# Fitting a minibinder to an archaeal ribonuclease P subunit

Let us begin with a phenylalanine. It sat on a helix of our target, ribonuclease P protein component 4 from Halobacterium salinarum, in a site that also offered arginines, valines and tyrosines. Facing it was a 90-residue minibinder, which a script mutated, always starting from the best version so far, the working design. Every structure and outcome here came from a model's prediction, and none from an experiment.

The target sequence: MASIAAERIDRLHTLARAAARTGDDDRAREYVRLARRLAERNRLTLPPAFRRFTCDDCDAVLVPGRNARVRTRSGHVVVTCDCGTHARYPYTG

The starting binder: QTVFEIFIKYMNKVLKVMPGAKKAARLGKKFVKDFKKDFGEGATSKKAKKKASNILWIMLMLAISENPGASPEKKEKLDELDIEFEKLIQ

Predicted starting complex, target first:
């Protein structure tokens, strides 16, 4: 039953990433926003890959080395969006 | 094919895209040892799958951070590997 909405979310994620790869960050942001609204309306959890590659605050598609920085800290990877948001991912134990 | 076997396959693919990603390689090798200890090679639990997914993604981020001049094509390939892995371990 939720497969149509989930397919649309996957398509929007693909479109967002493609837009980000060509530097069209505004369009990428719009695709992310659309996917989030669709998930909310259908009470779906966004896929882990979607959540990891997008900024929770500004809806940017994160492109490490361009609009996001990746640093290692003691046992964590920290991803920092140009908007200032930090996401921390533990990789030890 | 188990999550463990799929993880090793995709860990090796990531390191082939970014040869010289020493931190990423160290993390992957450590995780392989920890997975055997914590879950066992044949584990199928959601917890084991989620941990493998998180570690592979962290390996991707480490590989990119260790290769700041990597081409957009290489970064795109890494993204594809993450998506493929997620689909295979469902």
């Amino acid at each position: 039953m939720a497969s149509i909405a989930a397919e649309r979310i996957d398509r929007l994620h693909t479109l967002a990433r493609a837009a980000a790869r060509t530097g069209d960050d505004d369009r990428a942001r719009e695709y992310v926003r659309l996917a989030r609204r669709l998930a909310e309306r259908n009470r779906l959890t966004l896929p882990p890959a979607f959540r990891r590659f997008t900024c929770d605050d500004c809806d940017a598609v994160l492109v490490p080395g361009r609009n996001a920085r990746v640093r290692t800290r003691s046992g964590h990877v920290v991803v920092t969006c140009d908007c200032g948001t930090h996401a921390r991912y533990p990789y030890t134990g | 094919q188990t999550v463990f076997e799929i993880f090793i396959k995709y860990m090796n693919k990531v390191l082939k895209v970014m040869p010289g990603a020493k931190k990423a390689a160290r993390l992957g090798k450590k995780f392989v040892k920890d997975f055997k200890k914590d879950f066992g090679e044949g584990a199928t639990s959601k917890k084991a799958k989620k941990k493998a997914s998180n570690i592979l993604w962290i390996m991707l981020m480490l590989a990119i951070s260790e290769n700041p001049g990597a081409s957009p094509e290489k970064k795109e390939k890494l993204d594809e590997l993450d998506i493929e892995f997620e689909k295979l371990i469902q």

At the outset, the binder's third helix lay against target Arg52, that phenylalanine (Phe53), the loop residue Pro64 and strands bearing Val70, Val77, Val79 and Tyr89. Its fourth helix presented acidic side chains to target Arg17, Arg21 and Arg52.

## Design 1: I83E

Binder Ile83, in helix 4, rested against target Arg17. With I83E, predicted affinity stayed about level. The glutamate kept that contact and added a salt bridge to the arginine, perhaps earning only enough to repay the cost of shedding water. The starting binder remained the working design.

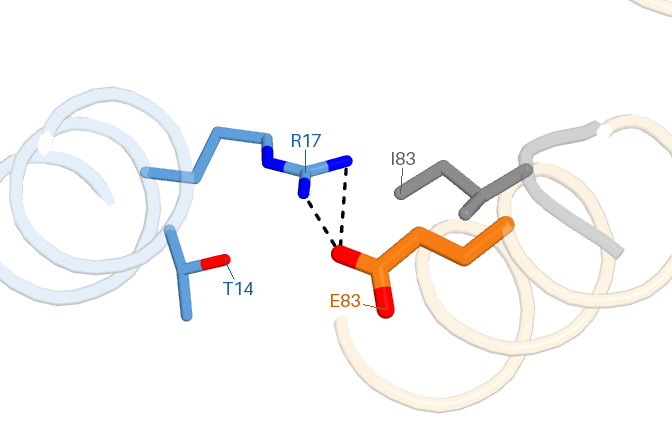
I83E is shown beside target Thr14 and Arg17, with the old side chain gray, the new one orange and target residues blue. The close-ups each come from a single predicted structure, whose polar contacts are dashed; some don't hold up in repeat predictions, and the text doesn't count them.

## Design 2: W57I

Binder Trp57, in helix 3, spanned target Arg52, Phe53 and Tyr89. With W57I installed, the prediction was for a probably inferior binder. The model could not place it reliably, leaving no new contacts to interpret. Presumably isoleucine was too small to replace the broad indole ring. Tryptophan stayed.

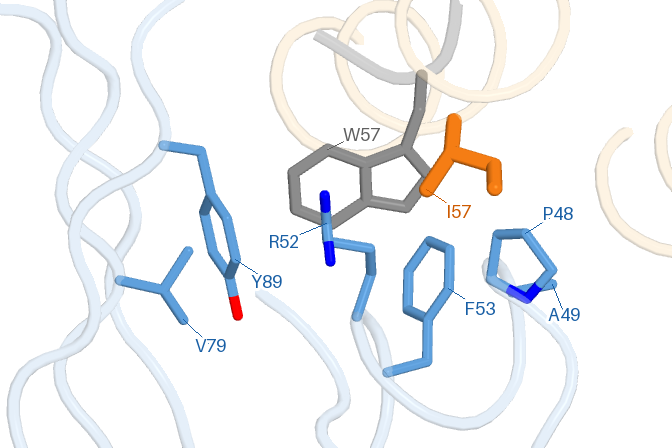
W57I is shown among target residues including Arg52, Phe53 and Tyr89.

## Design 3: D79Y

Binder Asp79, in helix 4, formed salt bridges with target Arg17 and Arg21 and touched Phe53. Following D79Y, the binder was predicted to bind more strongly. Tyrosine lay against target Arg17 and Phe53 and hydrogen-bonded to the backbone of target Leu62, while binder Glu76 picked up a bridge to Arg17. The phenylalanine may have preferred an uncharged neighbor. This became the working design.

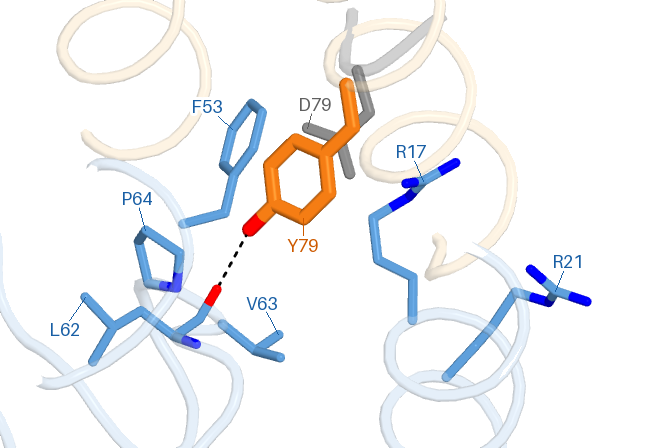
D79Y appears with target Arg17, Arg21, Phe53 and Leu62.

## Design 4: I58E

Binder Ile58, in helix 3, had begun among target Val77, Tyr89 and Tyr91. As far as predicted binding went, I58E was severely detrimental. No dependable arrangement of the complex emerged. A likely explanation was the cost of pressing a carboxylate into a largely nonpolar patch, and the mutation was dropped.

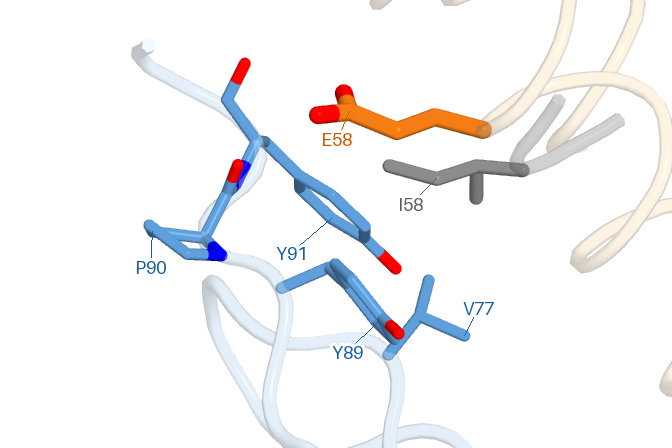
I58E is drawn with target Val77, Tyr89, Pro90 and Tyr91.

## Design 5: L62Y

One turn along, binder Leu62 touched target Val77. L62Y was roughly neutral for computed binding. The tyrosine reached target Val70 as well as Val77 and hydrogen-bonded to Thr72, and binder helix 2 gained contacts with the target's tail. However, binder Ile58 left target Tyr91, and binder Lys75 lost its hydrogen bond to target Pro64. These changes may have cancelled out, and leucine stayed.

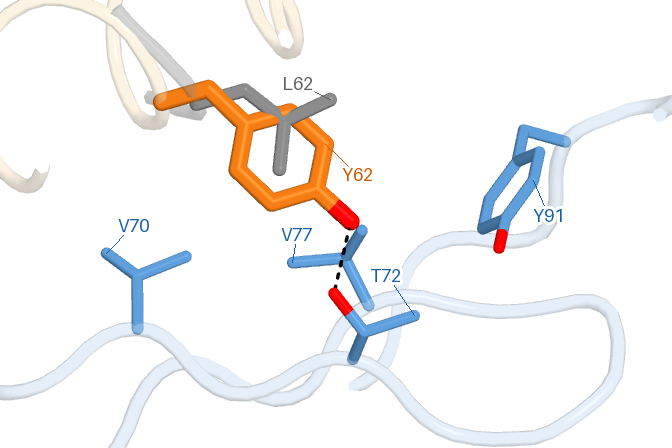
L62Y is shown against target Val70, Thr72, Val77 and Tyr91.

## Design 6: N54W

Binder Asn54, in helix 3, hydrogen-bonded to target Arg52. The model's verdict on N54W was a loss. Tryptophan leaned on target Arg52 and Tyr89 and bonded to the Pro90 backbone, but the original hydrogen bond vanished. Binder Ile58 also lost both target tyrosines, and binder Ser65 its packing against target Val70, suggesting that the bulky ring unseated the helix. Asparagine was retained.

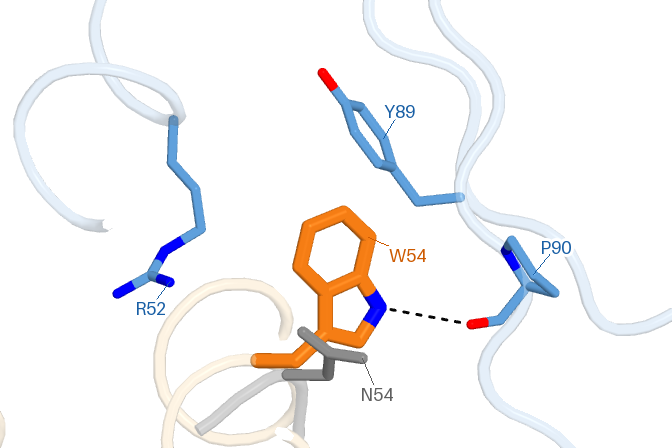
N54W appears beside target Arg52, Tyr89 and Pro90.

## Design 7: I83V

In the working design, binder Ile83 only grazed target His13, Arg17, Ala49 and Phe53. For I83V, predicted affinity came out essentially flat. Valine still brushed the first three, and a few contacts appeared elsewhere. Together with the glutamate result, this suggested a tolerant position at the rim. The working design was unchanged.

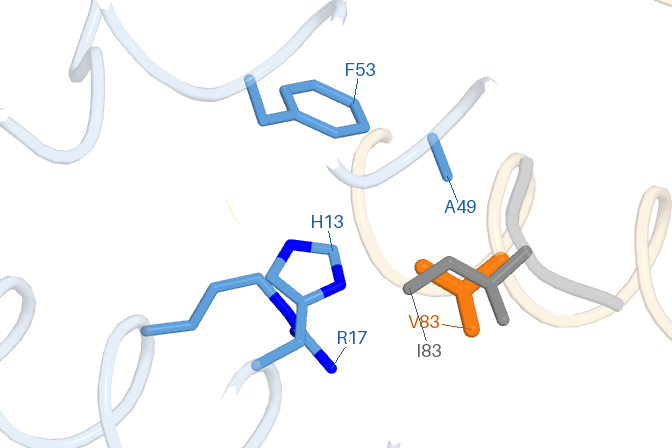
I83V is drawn with target His13, Arg17, Ala49 and Phe53.

## Design 8: Y79V

Binder Tyr79, you will recall, touched target Arg17 and Phe53 and bonded to the target's Leu62 backbone. With Y79V installed, the model predicted a superior binder. Valine kept only the Phe53 contact, but binder Met61 reached target Val77, binder Glu86 met target Pro48, and binder Lys87 paired with target Asp10. Although other contacts lapsed, a compact nonpolar group may have let the helices settle better. Valine was carried forward.

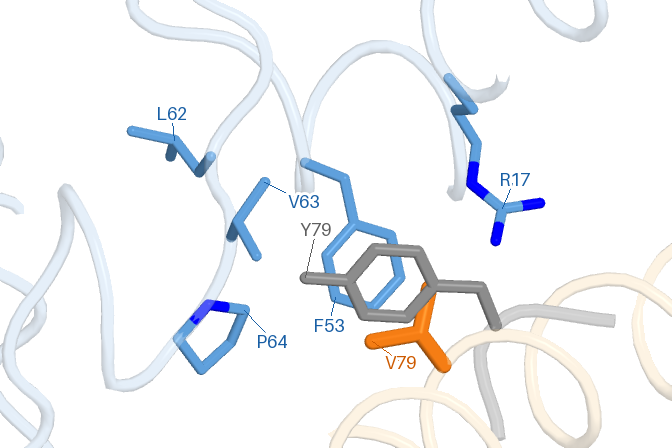
Y79V is shown near target Arg17, Phe53 and Leu62.

## Design 9: I55M

Binder Ile55, in helix 3, had no consistent partner at this stage. Following I55M, the binder was expected to bind about as strongly as before. Methionine merely skimmed target Tyr91, probably too lightly to matter, and was not adopted.

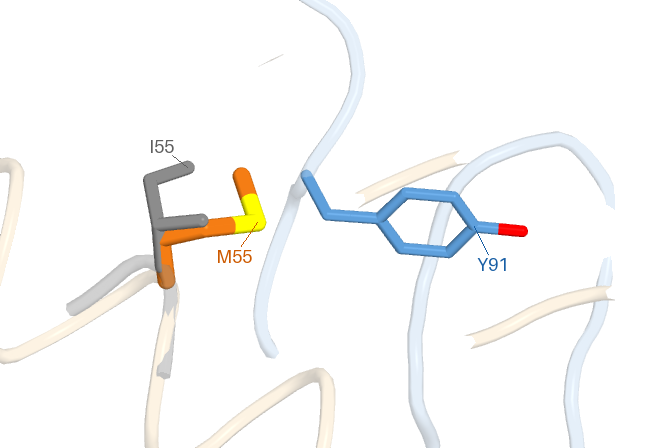
I55M appears next to target Tyr91.

## Design 10: D38K and I64M

Binder Asp38, in helix 2, made no lasting contact with the target, while binder Ile64, in helix 3, touched target Pro64. For predicted binding, D38K and I64M together were beneficial. The lysine hydrogen-bonded to the backbone of target Gly93, and methionine kept the proline contact. Binder Ile55, Ile58 and Leu60 gained target Tyr91, Tyr89 and Phe53, respectively. A positive charge might have suited the target's C-terminus, and a flexible side chain its loop, but neither mutation was tested alone. Both entered the working design.

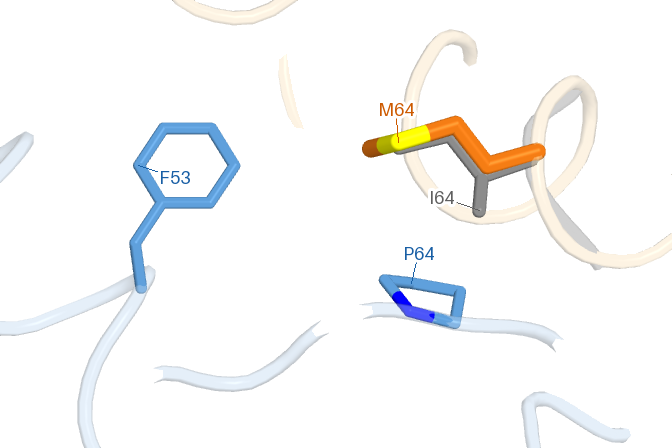
I64M is shown with target Phe53 and Pro64, the old binder overlaid on the new pose.

## Design 11: S53W and M64V

In helix 3, binder Ser53 hydrogen-bonded to target Arg52, and binder Met64 rested on target Pro64. S53W with M64V was a large loss for modelled binding. Tryptophan covered target Pro48, Ala49 and Arg52, while valine met target Val70. The binder shifted, giving up contacts with target Tyr91 and Gly93. That displacement may have caused the damage, though either mutation could have driven it. Neither was kept.

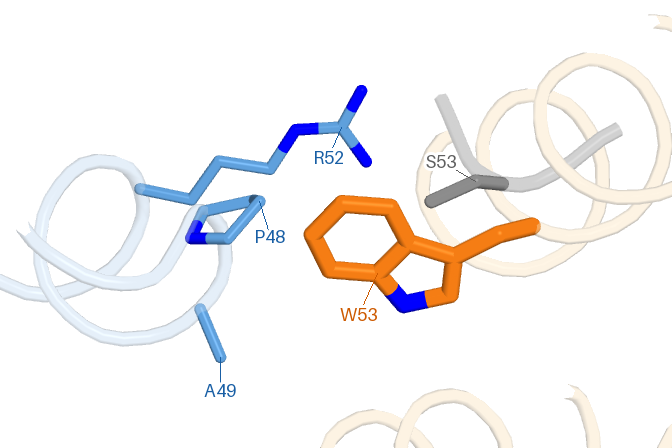
S53W is drawn beside target Pro48, Ala49 and Arg52.

## Design 12: P72T

Binder Pro72, early in helix 4, lay against target Arg21. On P72T, the computed verdict was a loss. Threonine touched the same arginine, and only the contact between binder Ile83 and target Ala49 disappeared, so the contacts explained little. Proline, which may have steadied the start of the helix, stayed.

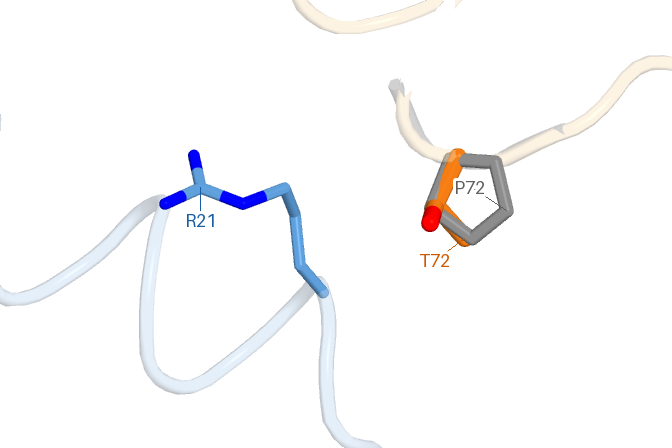
P72T appears with target Arg21.

## Design 13: I58M and S65L

In helix 3, binder Ile58 touched target Val77 and Tyr89, while binder Ser65 sat against target Val70 and hydrogen-bonded to its backbone. With I58M and S65L, predicted affinity fell sharply. Methionine lay along target Tyr89, Pro90 and Tyr91, away from Val77. Leucine touched target Val70 and Arg71 but had no hydroxyl for the hydrogen bond, and binder Met61 lost target Pro64. Either replacement could have disturbed the close fit against the strands, and both were discarded.

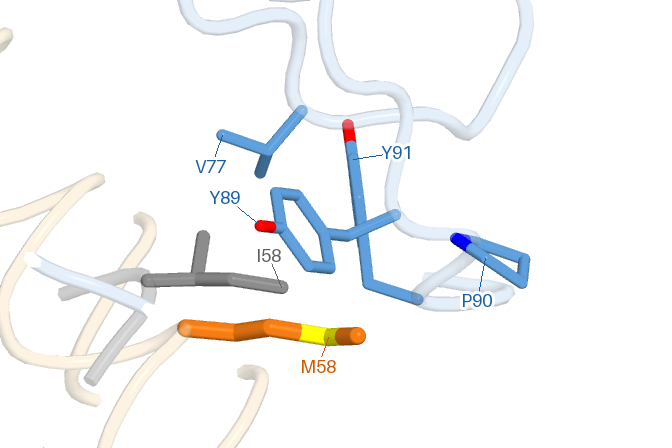
I58M is shown among target Val77, Tyr89, Pro90 and Tyr91.

## Design 14: V79M

Binder Val79 now touched both Arg17 and Phe53 of the target. With V79M installed, the prediction was for a slightly inferior binder. Methionine kept both partners, but losses elsewhere included the hydrogen bond from binder Ser53 to target Arg52. As with tyrosine, the larger side chain seemed to fit less well than valine, which remained.

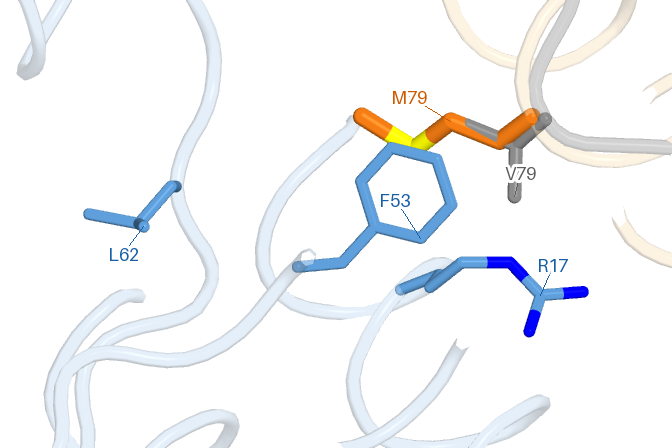
V79M is drawn with target Arg17, Phe53 and Leu62.

## Design 15: L60I

Binder Leu60, in helix 3, leaned on target Phe53. Following L60I, the binder was predicted to bind more strongly. Isoleucine kept the same partner, binder Lys51 gained a hydrogen bond to the target's Tyr91 backbone, and binder Ile58 lost target Tyr89. The altered branching may have improved the fit, though the contacts gave no clear reason. This became the working design.

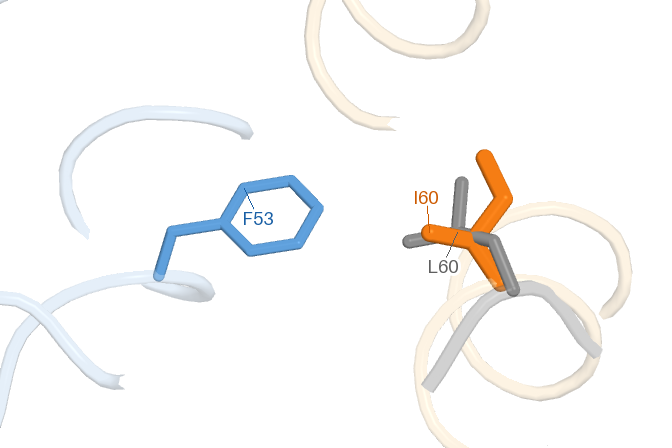
L60I appears beside target Phe53.

## Design 16: P68Q

Binder Pro68, in the loop between helices 3 and 4, touched target Gly65. As far as modelled binding went, P68Q was about neutral. Glutamine found no regular partner, while binder Met64 gained target Phe53 and binder Glu86 lost target Pro48. The loop contact was apparently dispensable, but the working design kept its proline.

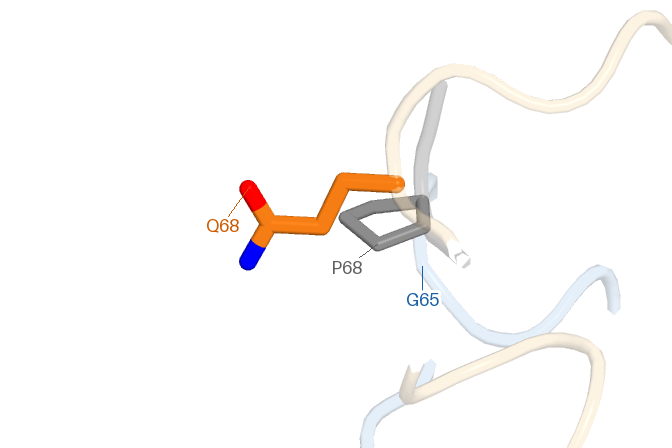
P68Q is shown near target Gly65.

## What the target wanted

The best binder overall was design 15, predicted to be far better than the start, with a confidently modelled interface. It carried D38K, L60I, I64M and D79V.

Its sequence: QTVFEIFIKYMNKVLKVMPGAKKAARLGKKFVKDFKKKFGEGATSKKAKKKASNILWIMIMLAMSENPGASPEKKEKLVELDIEFEKLIQ

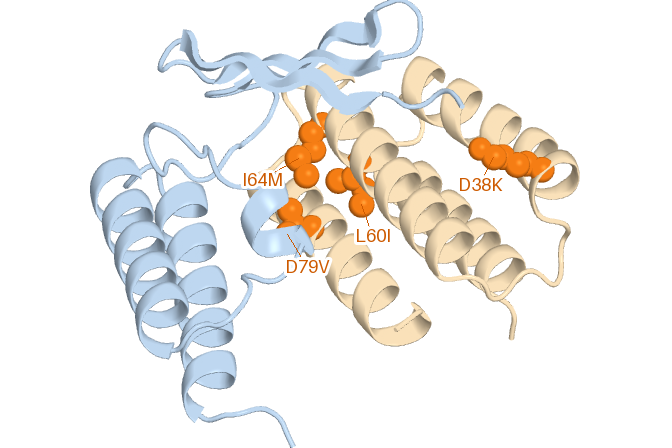
The final complex is shown with the target pale blue, the binder pale orange and the side chains that differ from the start as orange spheres.

So what should you take away? The predictions favored a nonpolar face on binder helix 3: a broad aromatic at 57 across target Arg52, Phe53 and Tyr89, isoleucine at 58 on target Val77, and isoleucine at 60 on target Phe53. Binder methionines at 61 and 64 covered target Pro64. At binder position 79, also beside our phenylalanine, compact valine did best among the residues tried.

Around that core, the favored binder kept small polar side chains, with Ser53 and Asn54 bonding to target Arg52 and Ser65 to the target's Val70 backbone. Its Glu76, Asp82 and Glu86 paired with the target's arginines, its Lys38 and Lys51 reached the backbone of the target's tail, and proline was preferred to threonine at its position 72.

The predictions argued against an acid at binder position 58 or 79, against tryptophan at 54, and probably against shrinking Trp57. Both double mutations that enlarged an interface serine also fared badly. An extra salt bridge or hydrogen bond was no guarantee of better predicted binding.